# Designing a minibinder for ATP synthase subunit delta

The binder covers a largely helical surface of ATP synthase subunit delta from an Acidobacteriota bacterium, where small and hydrophobic side chains lie among charged ones. No measurement underlies what follows: every structure and outcome is a computed prediction.

The target, possibly one domain of the full protein: MTSAVTRRYARALADVALEERRADQVLGELQTVRQLLIDYPQLFEALTNPALPFARKRTILEAVAPRIPVSHTTLNFLLVLLRAARLGQFEQVLEAYQMALDESRGVVRGTVSSAKSLDQLTQARLESMLTDRTGKTVSLSYVEDSSLIGGVKVQLGSTIFDGSIRAQLKQIKEQLKAE

The starting 74-residue binder: DDRVVEDEFDPDDPDIFVADGRYYYLSDNGLIYALVRVERNGRAIFRRIGRARFSDEEAIDRHFEHLKSLIRNN

Predicted structure:
């Protein structure tokens, strides 16, 4: 989904933001910008219009930036995206930035889908097992999916999957079937 | 094949970097082009360099550092 170049832009931002100790601030600012572009599609259309020159788009962005507001790091990054004509991939860039921060912080992010809501004890057990097996902090989102006929599906955000984790997930699926 | 930048050449373009006094362009596909000339009307002509002066890893590293520089200093 996310291109190598998009990941490189996001990684560059993550490195700078981490050096400046404002990585979380920048994340929040990017999320606000995301919402702004959703709420004002005419703004997004103007900033991504290939018929408008960069100088024009820069003027628009700089008029909006104080109302957000954004740090100089975030503004500089938005201008980099704008100059490279990559603002149209903002959603992918934001996702890649979150992933870059997770990697730097030893966080594994994932989604657990189940036919029925998992109780807190089951959630805690799953999180503990994944933490023990990965050696990393685990951040899970839980989603109910009634189309599953029974059981549980675990997707970790990284495409890399540890084979030992698969065996443990199979055991949890077996336990859930008994319920 | 040559890549043509039709607008005025911009050394601050995030996808252009400098090595050993020469300008290079890195495409989305990871292909590297070297600046051949800038025409009187401002068009910049870049020519693909195969396994050029740089390996893919070196080009990626230089592009990455250029992006960080722009983010710090823009």
């Amino acid at each position: 989904m996310t291109s190598a170049v998009t990941r490189r832009y996001a990684r560059a931002l993550a490195d700078v933001a981490l050096e400046e100790r404002r990585a979380d601030q920048v994340l929040g600012e990017l999320q606000t910008v995301r919402q702004l572009l959703i709420d004002y599609p005419q703004l997004f259309e103007a900033l991504t219009n290939p018929a408008l020159p960069f100088a024009r788009k820069r003027t628009i962005l700089e008029a909006v930036a104080p109302r957000i507001p954004v740090s100089h790091t975030t503004l500089n990054f938005l201008l980099v995206l704008l100059r490279a004509a990559r603002l149209g991939q903002f959603e992918q860039v934001l996702e890649a930035y979150q992933m870059a921060l997770d990697e730097s912080r030893g966080v594994v992010r994932g989604t657990v889908s189940s036919a029925k809501s998992l109780d807190q004890l089951t959630q805690a057990r799953l999180e503990s097992m994944l933490t023990d097996r990965t050696g990393k902090t685990v951040s899970l989102s839980y989603v109910e999916d009634s189309s599953l006929i029974g059981g549980v599906k675990v997707q970790l955000g990284s495409t890399i999957f540890d084979g030992s984790i698969r065996a443990q997930l199979k055991q949890i699926k077996e336990q859930l079937k008994a319920e | 094949d040559d890549r043509v930048v039709e607008d005025e050449f911009d050394p601050d373009d995030p996808d252009i970097f400098v090595a050993d006094g020469r300008y290079y362009y890195l495409s989305d596909n990871g292909l590297i082009y070297a600046l051949v000339r800038v025409e009187r009307n401002g068009r910049a002509i870049f020519r693909r360099i195969g396994r050029a002066r740089f390996s893919d890893e070196e080009a990626i590293d230089r592009h990455f550092e250029h992006l960080k520089s722009l983010i710090r200093n823009n």

The binder's helix lies over target Arg8, Tyr9, Ala12 and Val16, while its loops reach target Arg83 and Arg86. Each step makes replacements in the running best, initially the starting design, and is compared with it. Replaced residues always belong to the binder.

## The loops and their neighboring strands

Step 1. What happens with Pro14 to Ile, Tyr23 to Glu, Leu31 to Asn and Ile49 to Leu?

Prediction: The variant is expected to be a weaker binder. Of these residues, only loop residue Pro14 has steady contacts, resting against target Tyr9, Val80, Arg83 and Ala84. Its rigid ring may shape the loop, but the variant cannot be placed reliably and the cause stays uncertain.

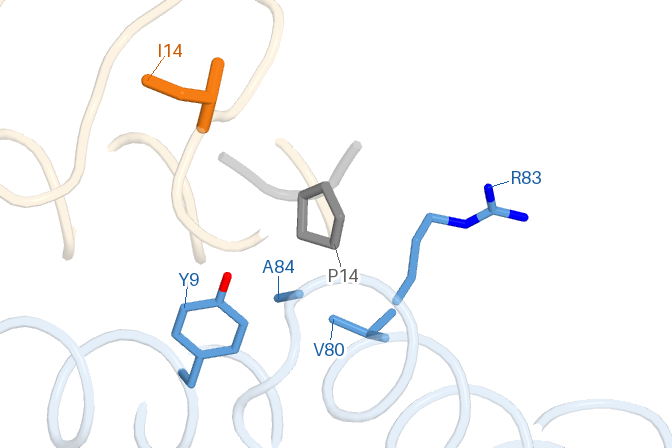
Pro14 to Ile, overlaid on the earlier pose near target Tyr9, Val80, Arg83 and Ala84, with the old side chain gray, the new one orange and target residues blue. The close-ups each come from a single predicted structure, whose polar contacts are dashed; some don't hold up in repeat predictions, and the text doesn't count them.

Step 2. How does Asp28 to Ser, in another loop, affect binding?

Prediction: Binding is expected to stay about the same. The aspartate's salt bridge with target Arg86 gives way to a glancing contact with target Val5. That bridge seems dispensable, perhaps because binder Asp15 also pairs with Arg86. The starting design stays.

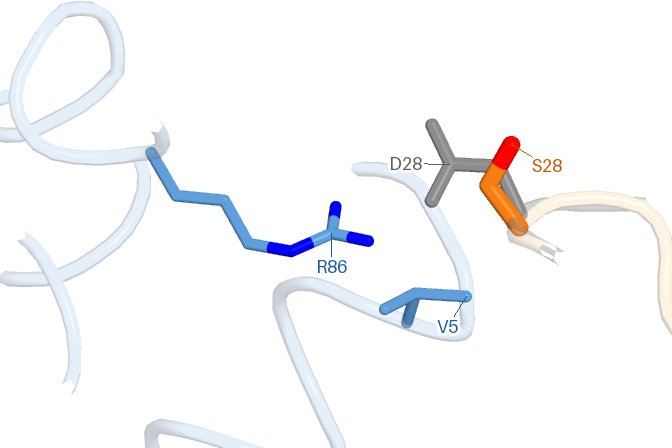
Asp28 to Ser, with target Val5 and Arg86.

## The helix and the adjoining loop

Step 3. What about Asn73 to Ser, at the helix's end?

Prediction: No real change in affinity is predicted. Both small polar side chains only graze target Asn76, so little seems at stake. The replacement is not kept.

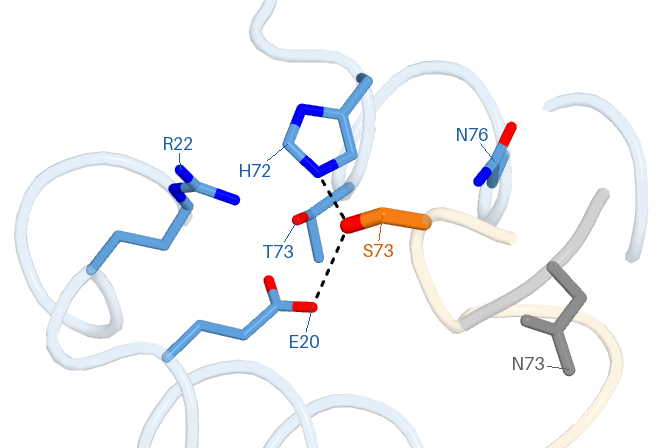
Asn73 to Ser, with the old binder overlaid on the new pose near target Thr73 and Asn76.

Step 4. What follows from Ile60 to Leu, Phe64 to Leu, Leu67 to Ser and Asn74 to Gln?

Prediction: This design is predicted to bind more weakly. Originally, Ile60, Phe64 and Leu67 line the helix face against target Arg8, the latter two also covering target Ala12, while Asn74 meets target Asn76. Shrinking two hydrophobic side chains could loosen this face, though no dependable pose shows it.

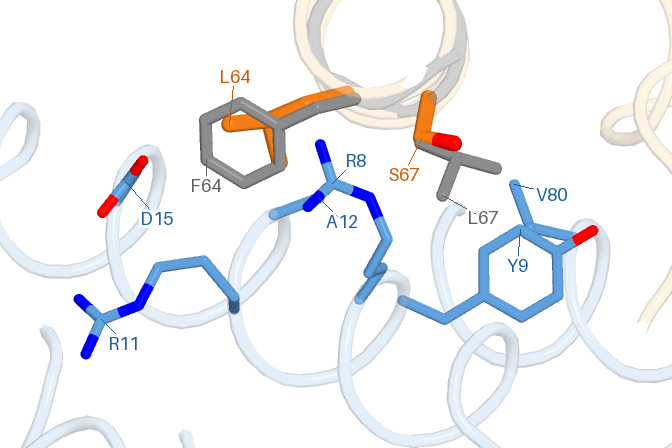
Phe64 to Leu and Leu67 to Ser, with target Arg8, Tyr9, Arg11 and Ala12.

Step 5. How does the binder fare with Pro14 to Met, Asp15 to Tyr, Leu70 to Met and Ile71 to Leu?

Prediction: A much weaker binder is expected, and its placement is uncertain. Beside Pro14, binder Asp15 normally hydrogen-bonds to target Tyr9 and pairs with target Arg86; tyrosine lacks the charge for that pairing. Leu70 lies against target Val80, and Ile71 against target Ala12, Leu13, Val16 and Phe77. With both loop and helix altered, no single replacement can be blamed.

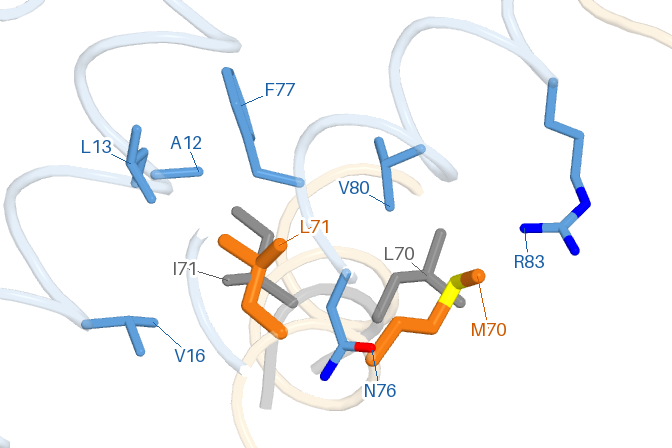
Ile71 to Leu and Leu70 to Met, with target Leu13, Val16, Phe77 and Val80.

Step 6. What do Leu70 to Met and Arg72 to Gln do?

Prediction: Expected binding is essentially unchanged. Methionine only brushes target Val80 and Asn76. Glutamine keeps arginine's contact with target Val16 but loses its salt bridge to target Glu19, which binder Lys68 takes over, possibly compensating. Neither replacement is carried forward.

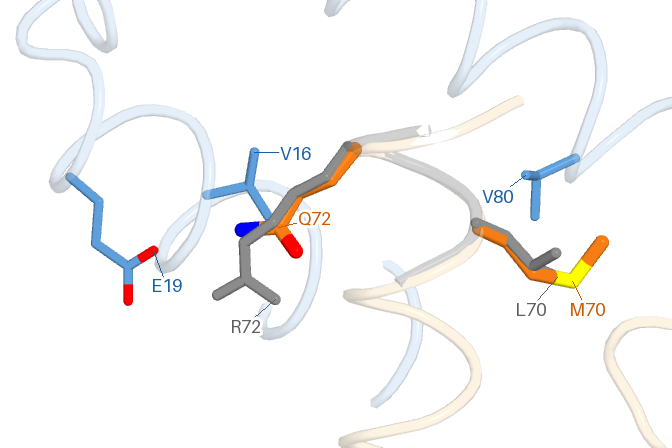
Arg72 to Gln and Leu70 to Met, with target Val16, Glu19 and Val80.

Step 7. What is the effect of Asp15 to Asn with Leu67 to Gly?

Prediction: The variant is predicted to bind far more weakly, and no trustworthy pose emerges. Asparagine removes the charge facing target Arg86. Glycine removes the side chain covering target Arg8, Tyr9 and Ala12, and tends to destabilize helices. Either could be responsible.

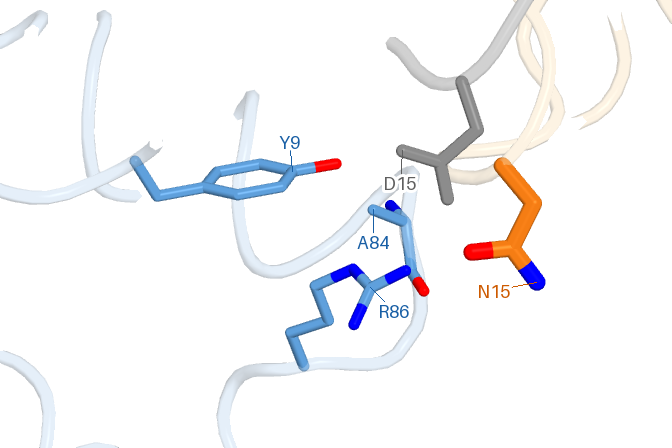
Asp15 to Asn, overlaid on the earlier pose near target Tyr9, Ala84 and Arg86.

Step 8. What comes of Leu67 to Ala and Leu70 to Ala?

Prediction: The pair is expected to give a weaker binder. Ala67 retains only target Tyr9, and Ala70 scarcely reaches target Val80. The binder shifts, gaining backbone hydrogen bonds to target Arg86, but binder Asp10 loses its salt bridge with target Arg83 and Pro14 leaves target Tyr9 and Val80. Alanine suits helices, so lost bulk is the likelier explanation.

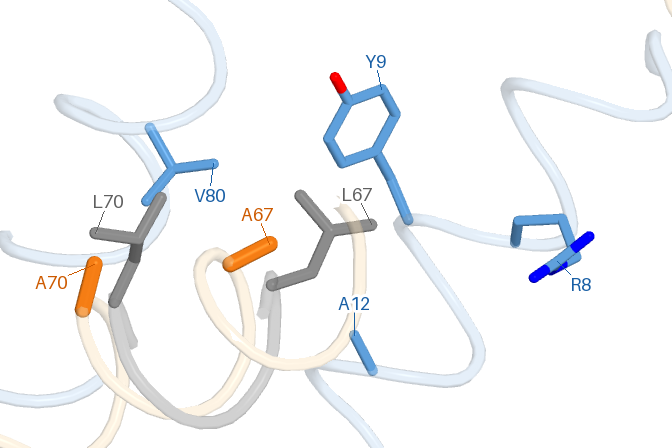
Leu67 to Ala and Leu70 to Ala, with target Arg8, Tyr9, Ala12 and Val80.

## Around target Arg8

Step 9. How do His63 to Leu and Leu70 to Ala compare with the running best?

Prediction: Together they are predicted to bind more weakly. The helix's His63 hydrogen-bonds to target Arg8 and lies against it, whereas leucine hardly reaches it. Binder Ile60 and Phe64 also lose Arg8, suggesting that histidine helps position it. Ala70's thinner contact with target Val80 may contribute too.

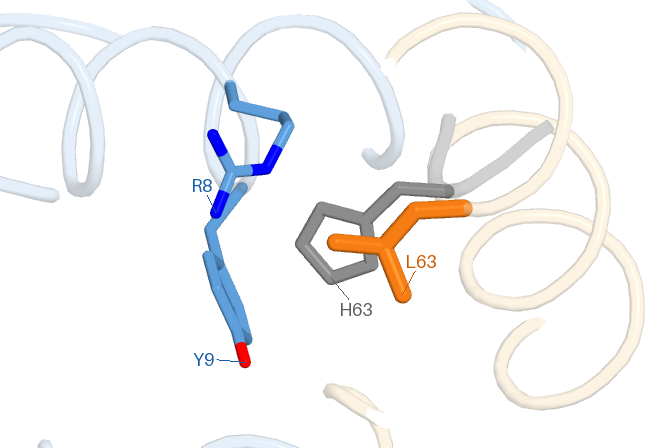
His63 to Leu, with target Arg8 and Tyr9.

Step 10. And Phe64 to Tyr with Lys68 to Arg?

Prediction: Predicted affinity holds roughly level. Tyrosine still covers target Arg8, Arg11 and Ala12, and arginine still covers target Ala12 and Val16. Both lose target Asp15, including lysine's salt bridge, so the preserved packing may matter more. The starting design remains the running best.

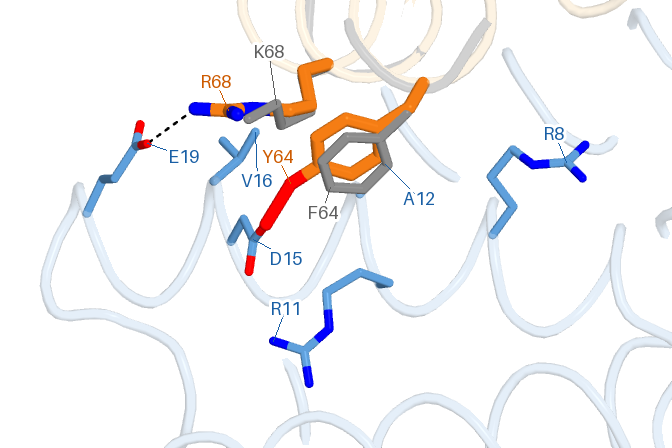
Phe64 to Tyr and Lys68 to Arg, with target Arg8, Arg11, Ala12, Asp15 and Val16.

Step 11. What does Gly30 to Asp, in a strand, bring?

Prediction: This variant is predicted to bind more tightly. Glycine has no lasting target contact, whereas aspartate forms a salt bridge with target Arg8. As this is the sole replacement, the added charge pairing is the likely reason. The variant becomes the running best.

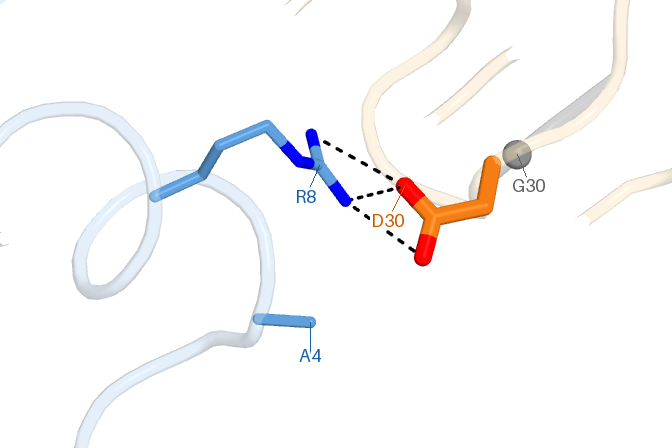
Gly30 to Asp, with target Ala4 and Arg8.

Step 12. What results from Asp30 to Gly, Ile32 to Leu, Ile60 to Ala and His63 to Tyr?

Prediction: The design is expected to be a far weaker binder. Target Arg8 loses its salt bridge from Asp30, its packing from Ile60 and its hydrogen bond from His63, although tyrosine still lies against it. Strand position 32 stays clear of the target. The losses around Arg8 plausibly add up.

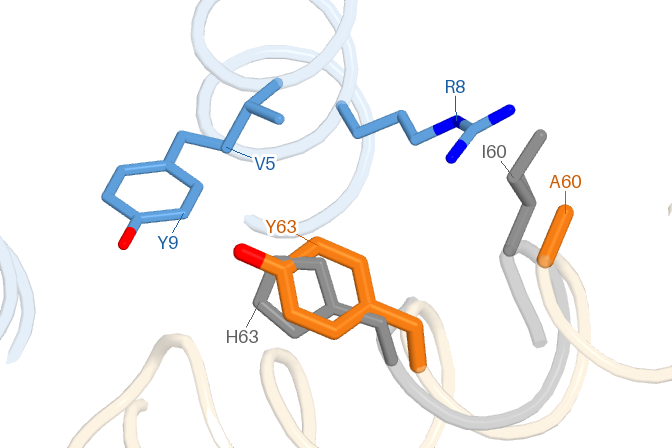
His63 to Tyr and Ile60 to Ala, with target Val5, Arg8 and Tyr9.

Step 13. Where do Asp15 to Ser and His63 to Phe lead?

Prediction: Much weaker binding is predicted. Serine only skims target Tyr9 and Arg86, giving up aspartate's hydrogen bond and salt bridge. Phenylalanine contacts target Arg8 and Tyr9 but cannot hydrogen-bond, and binder Phe64 and Leu67 lose Arg8. Hydrophobic contact apparently cannot make up for these losses.

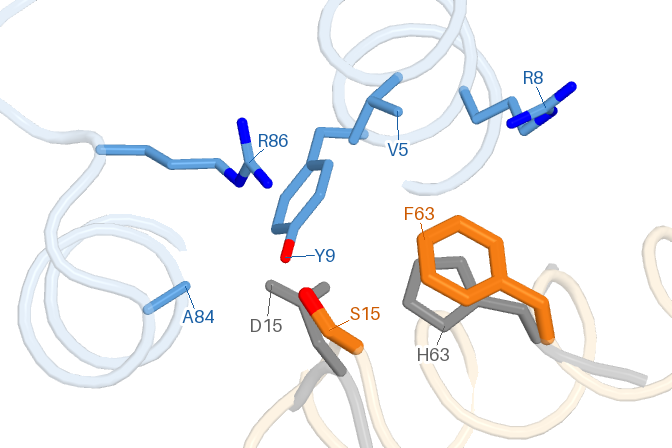
His63 to Phe and Asp15 to Ser, with target Arg8, Tyr9 and Arg86.

## The scaffold and the patch around target Val16

Step 14. What happens with Arg40 to Glu and Ile49 to Gly, both in loops?

Prediction: The result is expected to be a stronger binder. Neither position steadily touches the target before or after, so contacts do not explain the gain. Both replacements join Asp30 in the running best.

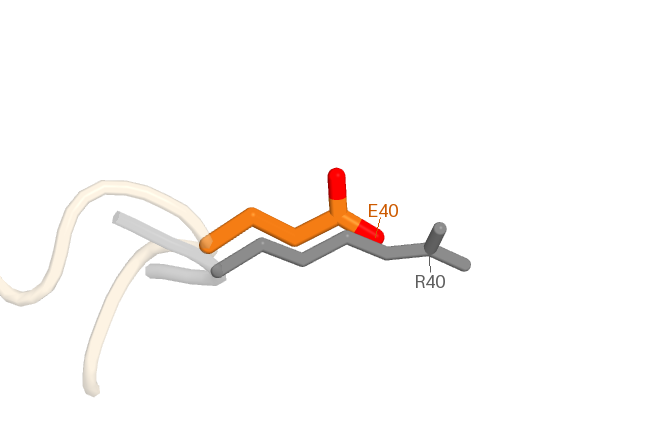
Arg40 to Glu, with no target residue close enough to draw.

Step 15. What about Asp7 to Leu, Leu31 to Arg, Asp61 to Glu and Ile71 to Val?

Prediction: This combination is predicted to bind more tightly. Strand positions 7 and 31 and helix position 61 make no lasting target contact. The smaller Val71 keeps target Val16 and the backbone hydrogen bond to target Asn76 but gives up target Ala12, Leu13 and Phe77, while binder Asn74 gains contact with Asn76. The contacts offer no clear cause, and all four replacements are kept.

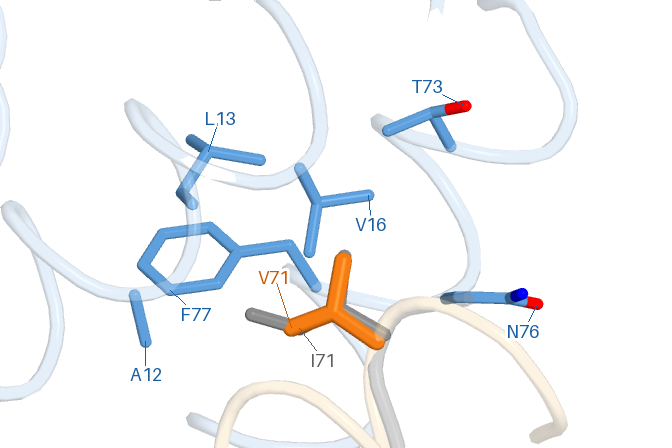
Ile71 to Val, with target Ala12, Leu13, Val16, Asn76 and Phe77.

## The whole interface

The best design overall combines steps 11, 14 and 15 and is predicted to bind far more tightly than the start, with a confidently modelled interface.

Its sequence: DDRVVELEFDPDDPDIFVADGRYYYLSDNDRIYALVRVEENGRAIFRRGGRARFSDEEAIERHFEHLKSLVRNN

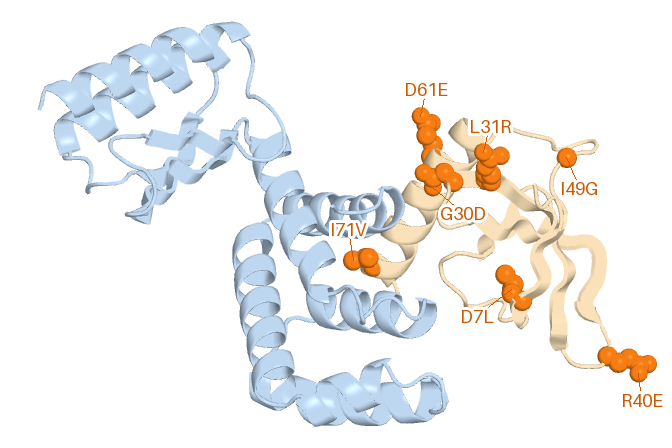
The final complex, with the target pale blue, the binder pale orange and side chains that differ from the start as orange spheres.

The predictions favor surrounding target Arg8 with an aspartate at binder position 30, a hydrogen-bonding histidine at 63 and hydrophobic side chains at 60, 64 and 67. In the loop, they favor Pro14 against target Tyr9 and Val80, and an aspartate at 15 for target Tyr9 and Arg86. Of these, only Asp30 is tested alone.

There appears to be room for tyrosine at binder position 64, methionine at 70 and valine at 71, and the salt bridges from positions 28, 68 and 72 each look dispensable. The predictions argue against designs that replace Pro14 or His63, neutralize binder Asp15, or trim Leu67 and Leu70 to small side chains.